Scientist: Our target is a sensory transduction regulator from Bacillales, and the binder is an antibody Fv.

Target: MLPDLVHARHLAQLGLLKDILDETGLATNLLEKSEAIPLHVLMAGFQEDKKGRERFLHFSFLPLNDEEIGAIQLLQIYSTLPFHLQEGRRGEVASLLLEINTRLPIGHFGINEQNELHYRYVYSIPATSTFESEEVLEILSLFVYMCDMFAEHVELVASGEADAEQVIQALR

Starting design: VH: QVQLVQSGAEVKKPGASVKVSCKAFGYYFKFGVIHWVRQAPGQGLEWVGWIQLFQEITKYAQKFQGRVTMTRDTSISTAYMELSRLRSDDTAVYYCARLMRRYSSKFLDVWGQGTMVTVSS VL: DIQMTQSPSSVSASVGDRVTIACRASQDISNYLNWYQQRPGKAPQLLIYAASTLHSGVPSRFSGSGSGTDFTLTINSLQPEDFATYYCQQEYSTPWTFGGGTKLEIK

Backbone model:
């Protein structure tokens, strides 16, 4: 359980990130920690993708034990993919994700406990520092670019439209 | 300071094409959306369409479909609108404007200075 | 397409007056309505979004109200810089549409 002071610092940092993102025209919503929400979360939405589906980014600071790791803060950037993992396709998708993840300069695709496909990156900053606008915006641009580059490939296998081997071969 | 700077006035003959540029300053252009709106002399405002800059996704008003093309070059923070097969009733000032969102609301908070396009024989 | 009807098309007023401009949508657009001011020879400028929310830097003498189909822009205690044309605009659905404008002239 994190001290209240640490939660307050995380909220302040997400507030600064919100200010940066608001100036870009992205829709943002800062959800404060509550009984239902264990950590402060900043959400940011993009306009629709090619299939008319809205995409969301979630930002939260990961809890760290200050006694063991006190020099850095870890910002999680997380996006749920806007399509379903069809029953029986977990193994095929997992095989594809192993191939894709070796090609990523940041972050990774994964499948959570609810069988939801996601893209996740953990971005570290000094504990005594705050966001540099240009740096964080370039990281977000790269995050979304990498996610978009492979999302269709993941969707083909997740839907059962193609096997992992077919998609992996096409990536090569 | 956020601003949009458009290319200069153009005079064209019927049947020609025009390409108007809109250069952005002071914000992260790549995540944005640019709307294009025109105003014929002495008339009101008419929406032409928008371009989503990250993926170059576009939406056009039906009356311009097939004649308008919106593009961008993110490396120089510039959006473009090209209108082809020009007619005299295309004579207007063409504005670019930045989309902003707050909660579910959308609005155009920063506008370019406008580009006069005159179509005459 | 959603038609936006503004009234009046022009109004003549003096500095210090209170002016009300009406805007009607052809269907229910909830509060997805914006107001813009356009001074002669200039680009439009945002005044109000979400029917009643003032944009940053807009003087408090401007106010907006309404929901559904009927909307009002009110300017209290007119100033010399307020003489311009005013447009309502719906963002409920594409194509985005504007009212025909209301020209506010000095008496």
């Amino acid at each position: 359980m994190l001290p209240d002071l640490v939660h307050a610092r995380h909220l302040a940092q997400l507030g600064l990130l919100k200010d940066i993102l608001d100036e870009t025209g992205l829709a943002t919503n800062l959800l404060e920690k509550s009984e239902a929400i264990p950590l402060h979360v900043l959400m940011a939405g993009f306009q629709e993708d090619k299939k008319g589906r809205e995409r969301f980014l979630h930002f939260s600071f990961l809890p760290l034990n200050d006694e063991e790791i006190g020099a850095i803060q870890l910002l999680q950037i997380y996006s749920t993919l806007p399509f379903h993992l069809q029953e029986g396709r977990r193994g095929e998708v997992a095989s594809l994700l192993l191939e894709i993840n070796t090609r990523l300069p940041i972050g990774h695709f994964g499948i959570n406990e609810q069988n939801e496909l996601h893209y996740r990156y953990v971005y570290s900053i000094p504990a005594t520092s705050t966001f540099e606008s240009e740096e964080v915006l370039e990281i977000l641009s790269l995050f979304v670019y990498m996610c978009d580059m492979f999302a269709e490939h993941v969707e083909l296998v997740a839907s059962g439209e193609a096997d992992a081997e077919q998609v992996i071969q096409a990536l090569r | 300071q956020v601003q949009l700077v458009q290319s200069g006035a153009e005079v064209k003959k019927p049947g020609a094409s025009v390409k108007v540029s809109c250069k952005a300053f002071g914000y992260y252009f790549k995540f944005g959306v640019i709307h294009w709106v025109r105003q014929a002399p002495g008339q009101g405002l008419e929406w032409v369409g928008w371009i989503q800059l990250f993926q170059e996704i576009t939406k056009y008003a039906q009356k311009f479909q097939g004649r308008v093309t919106m593009t961008r070059d993110t490396s120089i923070s510039t959006a473009y609108m090209e209108l082809s097969r020009l007619r005299s009733d295309d004579t207007a000032v063409y504005y670019c404007a930045r989309l902003m969102r707050r909660y579910s609301s959308k609005f155009l908070d920063v506008w370019g200075q406008g580009t006069m396009v005159t179509v005459s024989s | 397409d959603i038609q936006m009807t503004q009234s009046p098309s022009s109004v003549s007023a003096s500095v210090g007056d209170r002016v009300t401009i009406a805007c009607r949508a052809s269907q229910d657009i909830s509060n997805y309505l914006n107001w813009y001011q356009q001074r002669p020879g200039k680009a439009p400028q945002l005044l109000i979004y979400a029917a009643s929310t003032l944009h940053s830097g807009v003087p408090s003498r401007f106010s907006g109200s309404g929901s559904g189909t009927d909307f009002t822009l009110t300017i209290n205690s007119l100033q010399p810089e307020d003489f311009a044309t005013y447009y309502c605009q719906q963002e409920y659905s594409t194509p985005w549409t504007f009212g025909g404008g209301t020209k506010l002239e000095i008496k």

What is the site like?

Colleague: It combines a largely hydrophobic patch, including target Leu26, Phe46, Leu137, Leu140 and Val144, with a polar stretch from Gln47 to Lys50. The binder meets it through its VH loops. Numbering is sequential along each chain, rather than by an antibody scheme. All structures and binding outcomes here are computer predictions, not measurements.

Scientist: What happens with VH F54H and L99S?

Colleague: Predicted affinity stays about level, and the start remains the working design. VH Phe54, in CDR-H2, lies against target Ser141, Val144 and Tyr145. Histidine trades the Ser141 contact for target Phe46 and hydrogen-bonds to Asp148. In CDR-H3, VH Leu99 has little contact to lose. VH Gln52 and Arg101 gain hydrogen bonds to the target backbone, without net benefit.

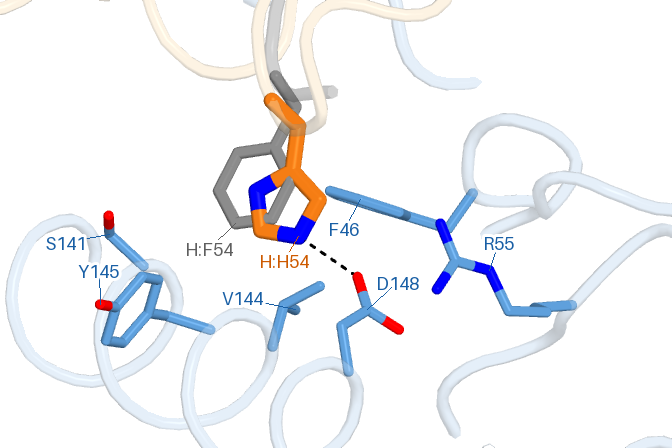
VH F54H near target Phe46, Val144, Tyr145 and Asp148, with the old side chain gray, the new one orange and target residues blue. Each close-up shows one of several predicted models, with close polar atoms joined by dashes; the description keeps to bonds found in a majority of the models.

Scientist: How about VH F31L with V33S, in CDR-H1?

Colleague: The modelled interaction gets weaker. VH Phe31 nestles among target Thr24, Leu26, Phe46, Leu137, Leu140 and Ser141, while VH Val33 touches target Gln47. Leucine may fill that hollow less well, but the candidate cannot be placed reliably, and either edit could be responsible.

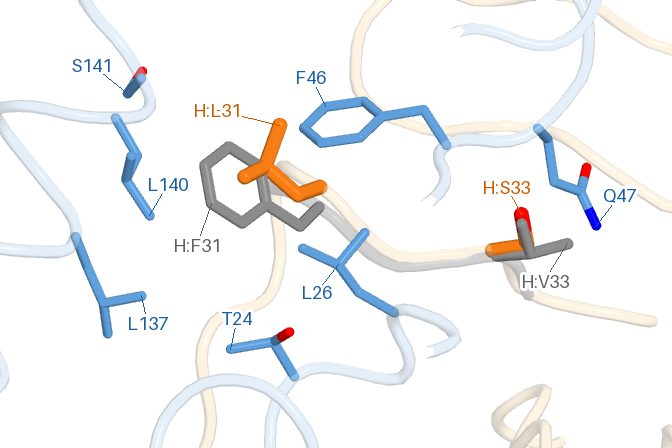
VH F31L and V33S, laid onto the earlier design's pose, near target Leu26, Phe46, Gln47 and Leu137.

Scientist: And VH Q52N, in CDR-H2?

Colleague: Predicted affinity decreases. VH Gln52 rests against target Gln47. Asparagine keeps the amide but is a carbon shorter, so it may lack the reach, though its placement is uncertain.

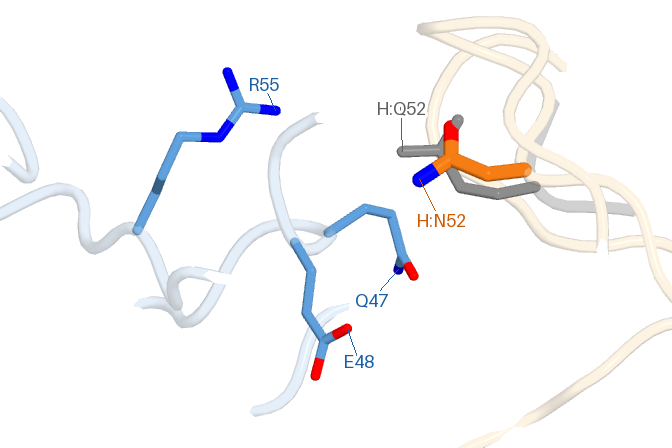
VH Q52N near target Gln47, Glu48 and Arg55.

Scientist: What does VH Y28L do?

Colleague: It weakens the modelled interaction. VH Tyr28, in CDR-H1, lies across target Thr24 and Leu137. A broad ring plausibly covers that surface better than leucine, but there is no dependable structure to confirm this.

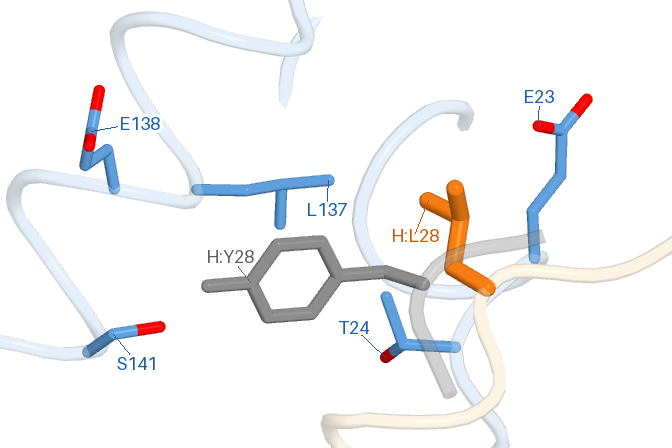
VH Y28L beside target Glu23, Thr24 and Leu137.

Scientist: Suppose we pair VH V33T with R101K?

Colleague: Predicted affinity increases greatly, and this candidate becomes the working design. VH Val33 and Arg101, the latter in CDR-H3, both press against target Gln47. Threonine only grazes it, and lysine leaves it while retaining target Ala27. A backbone hydrogen bond appears between VH Phe54 and target Gln47. Perhaps Gln47 is less crowded, but neither edit can be credited alone.

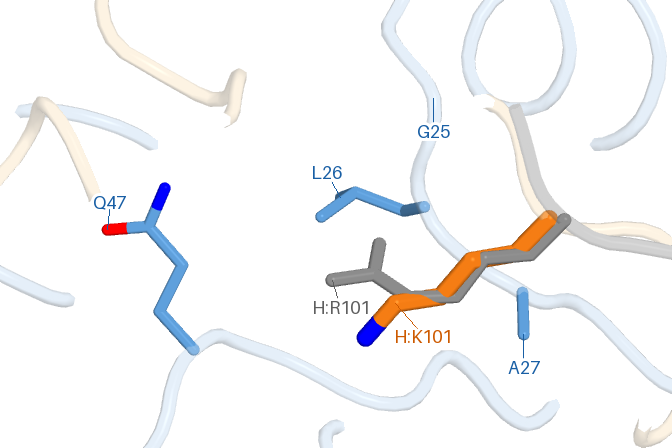
VH R101K near target Gly25, Ala27 and Gln47.

Scientist: From there, what about VH F54Y and L99V?

Colleague: The modelled interaction gets much weaker. VH Phe54 sits among target Phe46, Ser141, Val144 and Tyr145, whereas VH Leu99 just brushes target Gly25. The added hydroxyl might fit poorly, or branched valine might reshape CDR-H3. Without a trustworthy pose, the cause stays open.

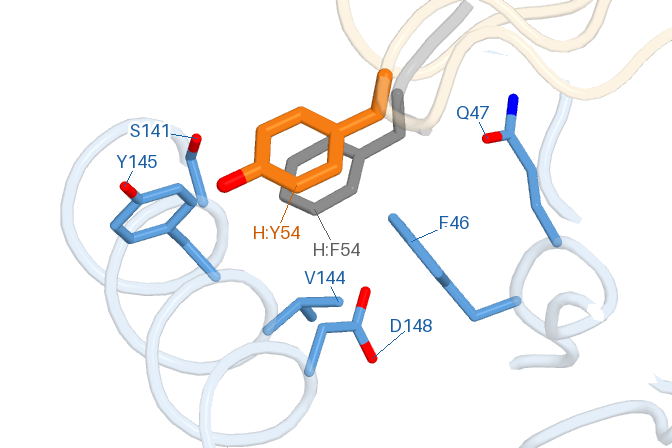
VH F54Y, laid onto the earlier design's pose, near target Phe46, Ser141, Val144 and Tyr145.

Scientist: How does VH Q55N fare?

Colleague: The modelled interaction gets stronger, so the edit is kept. In CDR-H2, VH Gln55 hydrogen-bonds to target Asp148, while asparagine bonds to the backbone of target Glu48. VH Gln52 also gains packing and a backbone hydrogen bond there, and VH Lys101 forms a salt bridge with target Glu54. The shorter amide seems to settle the loop against the target strand.

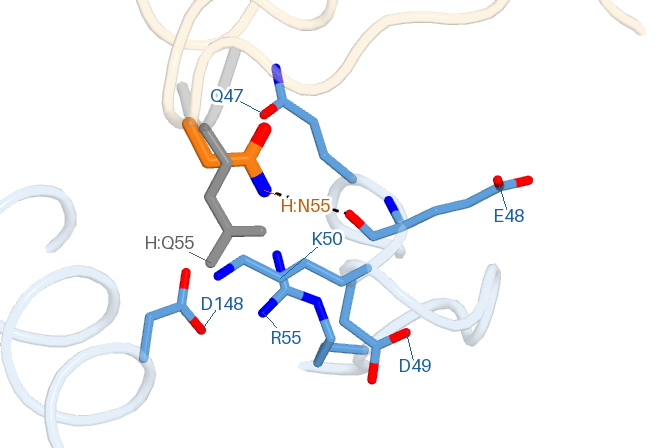
VH Q55N near target Glu48, Asp49 and Asp148.

Scientist: And VH L53T, in the same loop?

Colleague: Predicted affinity is essentially unchanged, and the working design stays. Both side chains only skim target Gln47, which may explain the tolerance. The backbone hydrogen bond between VH Phe54 and target Gln47 disappears at no evident cost.

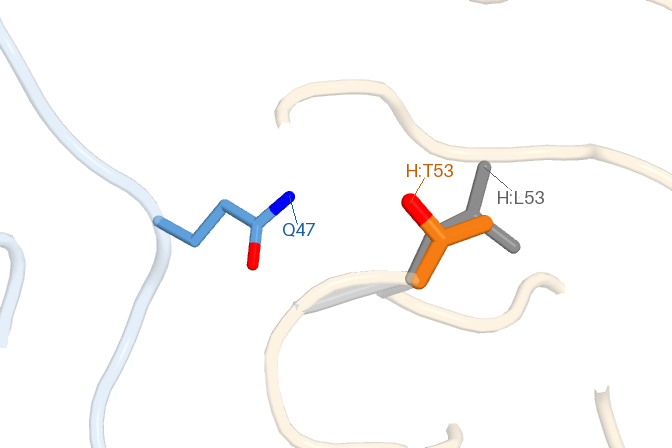
VH L53T beside target Gln47.

Scientist: What about VH L53V with I57V?

Colleague: Predicted affinity increases, and both CDR-H2 edits join the working design. VH Val53 has no lasting target contact, and VH Val57 keeps isoleucine's contact with target Lys50 but drops Asp49. Hydrogen bonds from VH Lys30 to target Ser141 and from VH Phe54 to target Gln47 also go. These losses don't explain the gain.

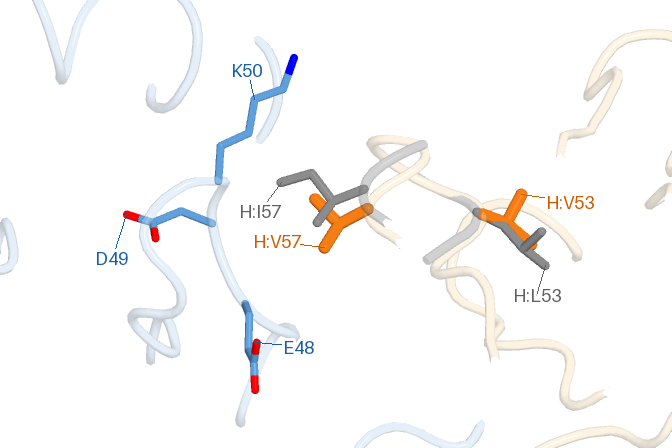
VH I57V and L53V with target Glu48, Asp49 and Lys50.

Scientist: What follows from VH Y27R and K101N?

Colleague: A weaker modelled interaction. VH position 27, in CDR-H1, swaps a glancing contact with target Glu23 for one with Ser133. VH Asn101 keeps lysine's contact with target Ala27 and its main-chain bond to Gly25, adding another hydrogen bond there. VH Tyr28 gains packing against target Glu23 and Thr24. The contacts don't account for the decline, though moving a positive charge between loops might matter.

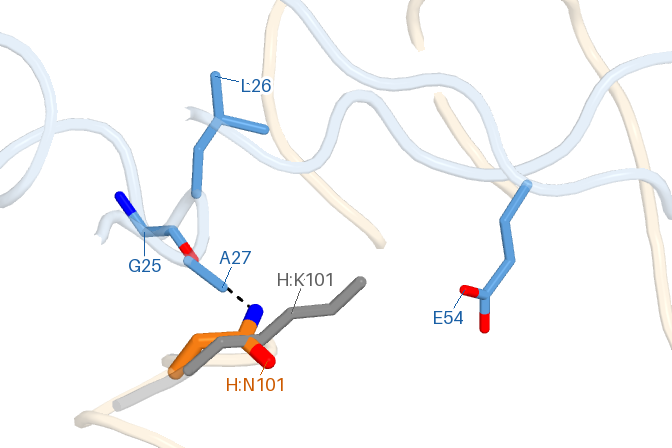
VH K101N near target Gly25, Ala27 and Glu54.

Scientist: And VH Q52H together with F54L?

Colleague: Predicted affinity decreases. VH His52 still lies against target Gln47 and Glu48, but hydrogen-bonds to Glu48 without glutamine's link to its backbone. VH Leu54 retains only target Val144, losing Phe46, Ser141 and Tyr145. The lost ring packing is a plausible cause, although histidine could contribute.

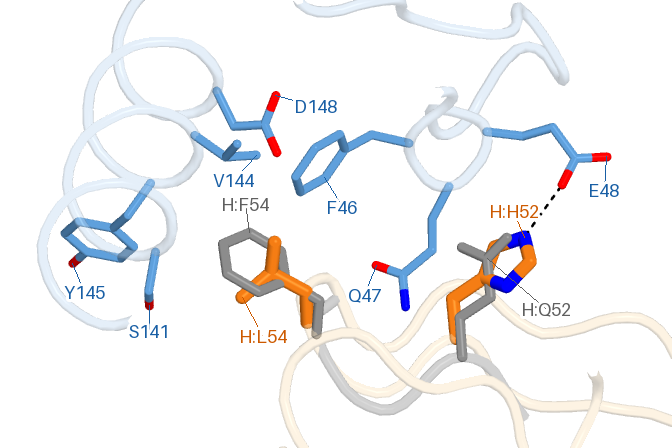
VH F54L and Q52H near target Phe46, Glu48, Val144 and Tyr145.

Scientist: What does VH F54Y do alone?

Colleague: The modelled interaction gets weaker. Tyrosine keeps the ring contacts with target Phe46, Val144 and Tyr145, and adds hydrogen bonds to the backbone of Ser141 and Tyr145. Those bonds may not repay the cost of stripping water from the hydroxyl and making room for it.

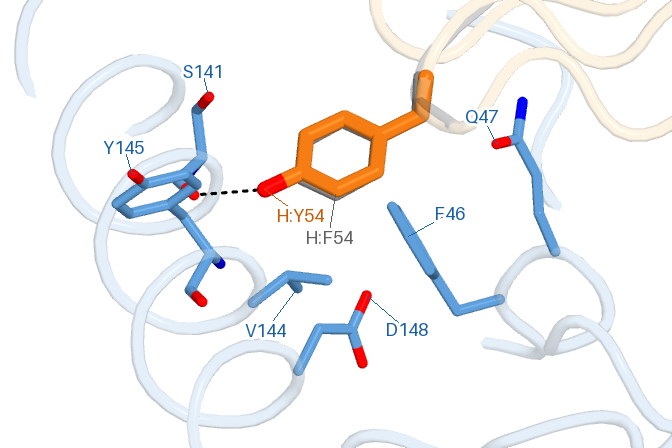
VH F54Y among target Phe46, Ser141, Val144 and Tyr145.

Scientist: How about VH F54D with K101L?

Colleague: Predicted affinity decreases sharply. VH Asp54 gives up the ring's packing and puts a negative charge near target Asp148, which probably repels it. VH Leu101 touches target Leu26 and Ala27 but lacks lysine's charge and its main-chain bond to target Gly25. Both edits may play a part.

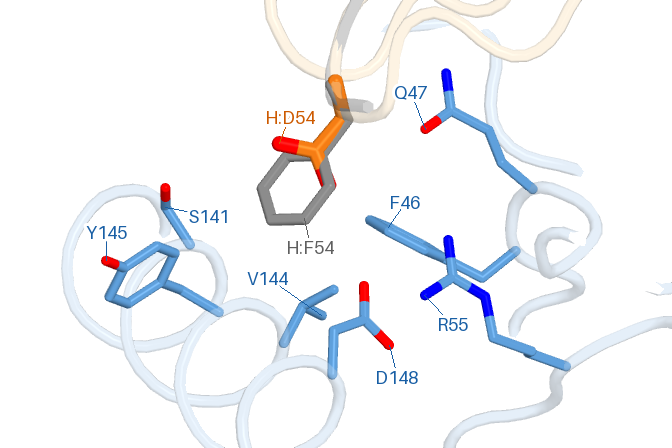
VH F54D near target Phe46, Val144, Tyr145 and Asp148.

Scientist: And VH Q52S?

Colleague: The modelled interaction becomes far weaker. Serine hydrogen-bonds to target Gln47 but loses glutamine's packing against Gln47 and Glu48, along with the bond to the Glu48 backbone. As with asparagine, insufficient reach is a likely reason.

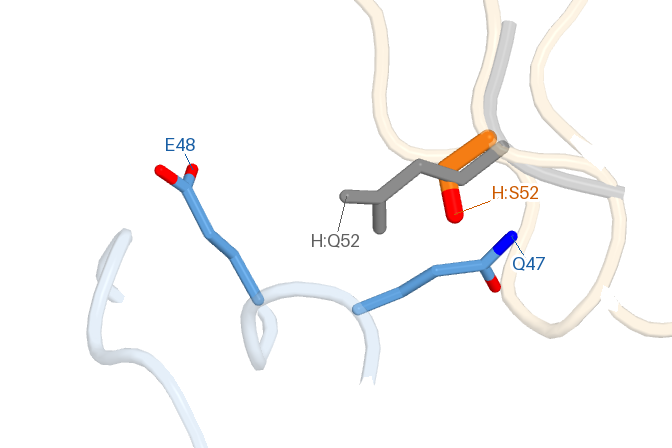
VH Q52S beside target Gln47 and Glu48.

Scientist: Which candidate ranks highest overall?

Colleague: The one carrying VH V33T, L53V, Q55N, I57V and R101K. Its predicted affinity is far above the start's, and its interface is modelled with confidence.

Final design: VH: QVQLVQSGAEVKKPGASVKVSCKAFGYYFKFGTIHWVRQAPGQGLEWVGWIQVFNEVTKYAQKFQGRVTMTRDTSISTAYMELSRLRSDDTAVYYCARLMKRYSSKFLDVWGQGTMVTVSS VL: DIQMTQSPSSVSASVGDRVTIACRASQDISNYLNWYQQRPGKAPQLLIYAASTLHSGVPSRFSGSGSGTDFTLTINSLQPEDFATYYCQQEYSTPWTFGGGTKLEIK

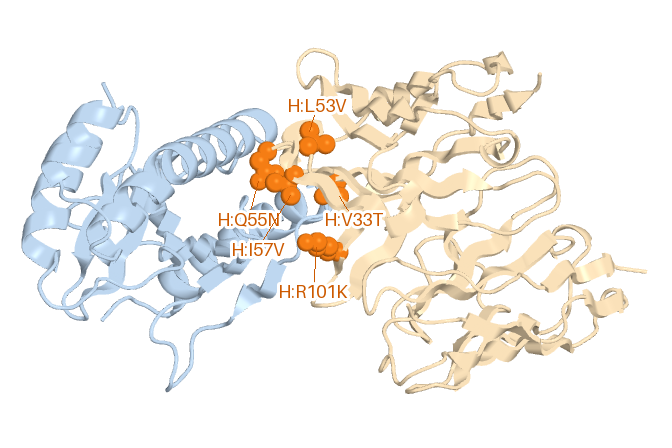
The whole final complex, with the target pale blue, the binder pale orange and side chains that differ from the start as orange spheres.

Scientist: So what does this target want from a binder?

Colleague: The predictions favor aromatic rings on the hydrophobic patch: VH Tyr28 on target Leu137, VH Phe31 among target Leu26, Phe46 and Leu140, and VH Phe54 against target Phe46, Val144 and Tyr145. Along the strand, they favor amides that bond to the backbone of target Glu48, with the longer glutamine at VH 52 and the shorter asparagine at VH 55. VH Arg98, Met100 and Lys101 complete the interface at target Glu23, Gly25 and Ala27. VH Thr33 with Lys101, and VH Val53 with Val57, are supported only as pairs.

They argue against shortening VH Gln52, or placing leucine at VH 28 or tyrosine at VH 54. Leucine at VH 31 or 54 and aspartate near target Asp148 also look unfavorable, while histidine at VH 54 seems tolerated, though all of those come from paired edits. Overall, the predictions favor preserving ring packing and side-chain reach over simply adding hydrogen bonds.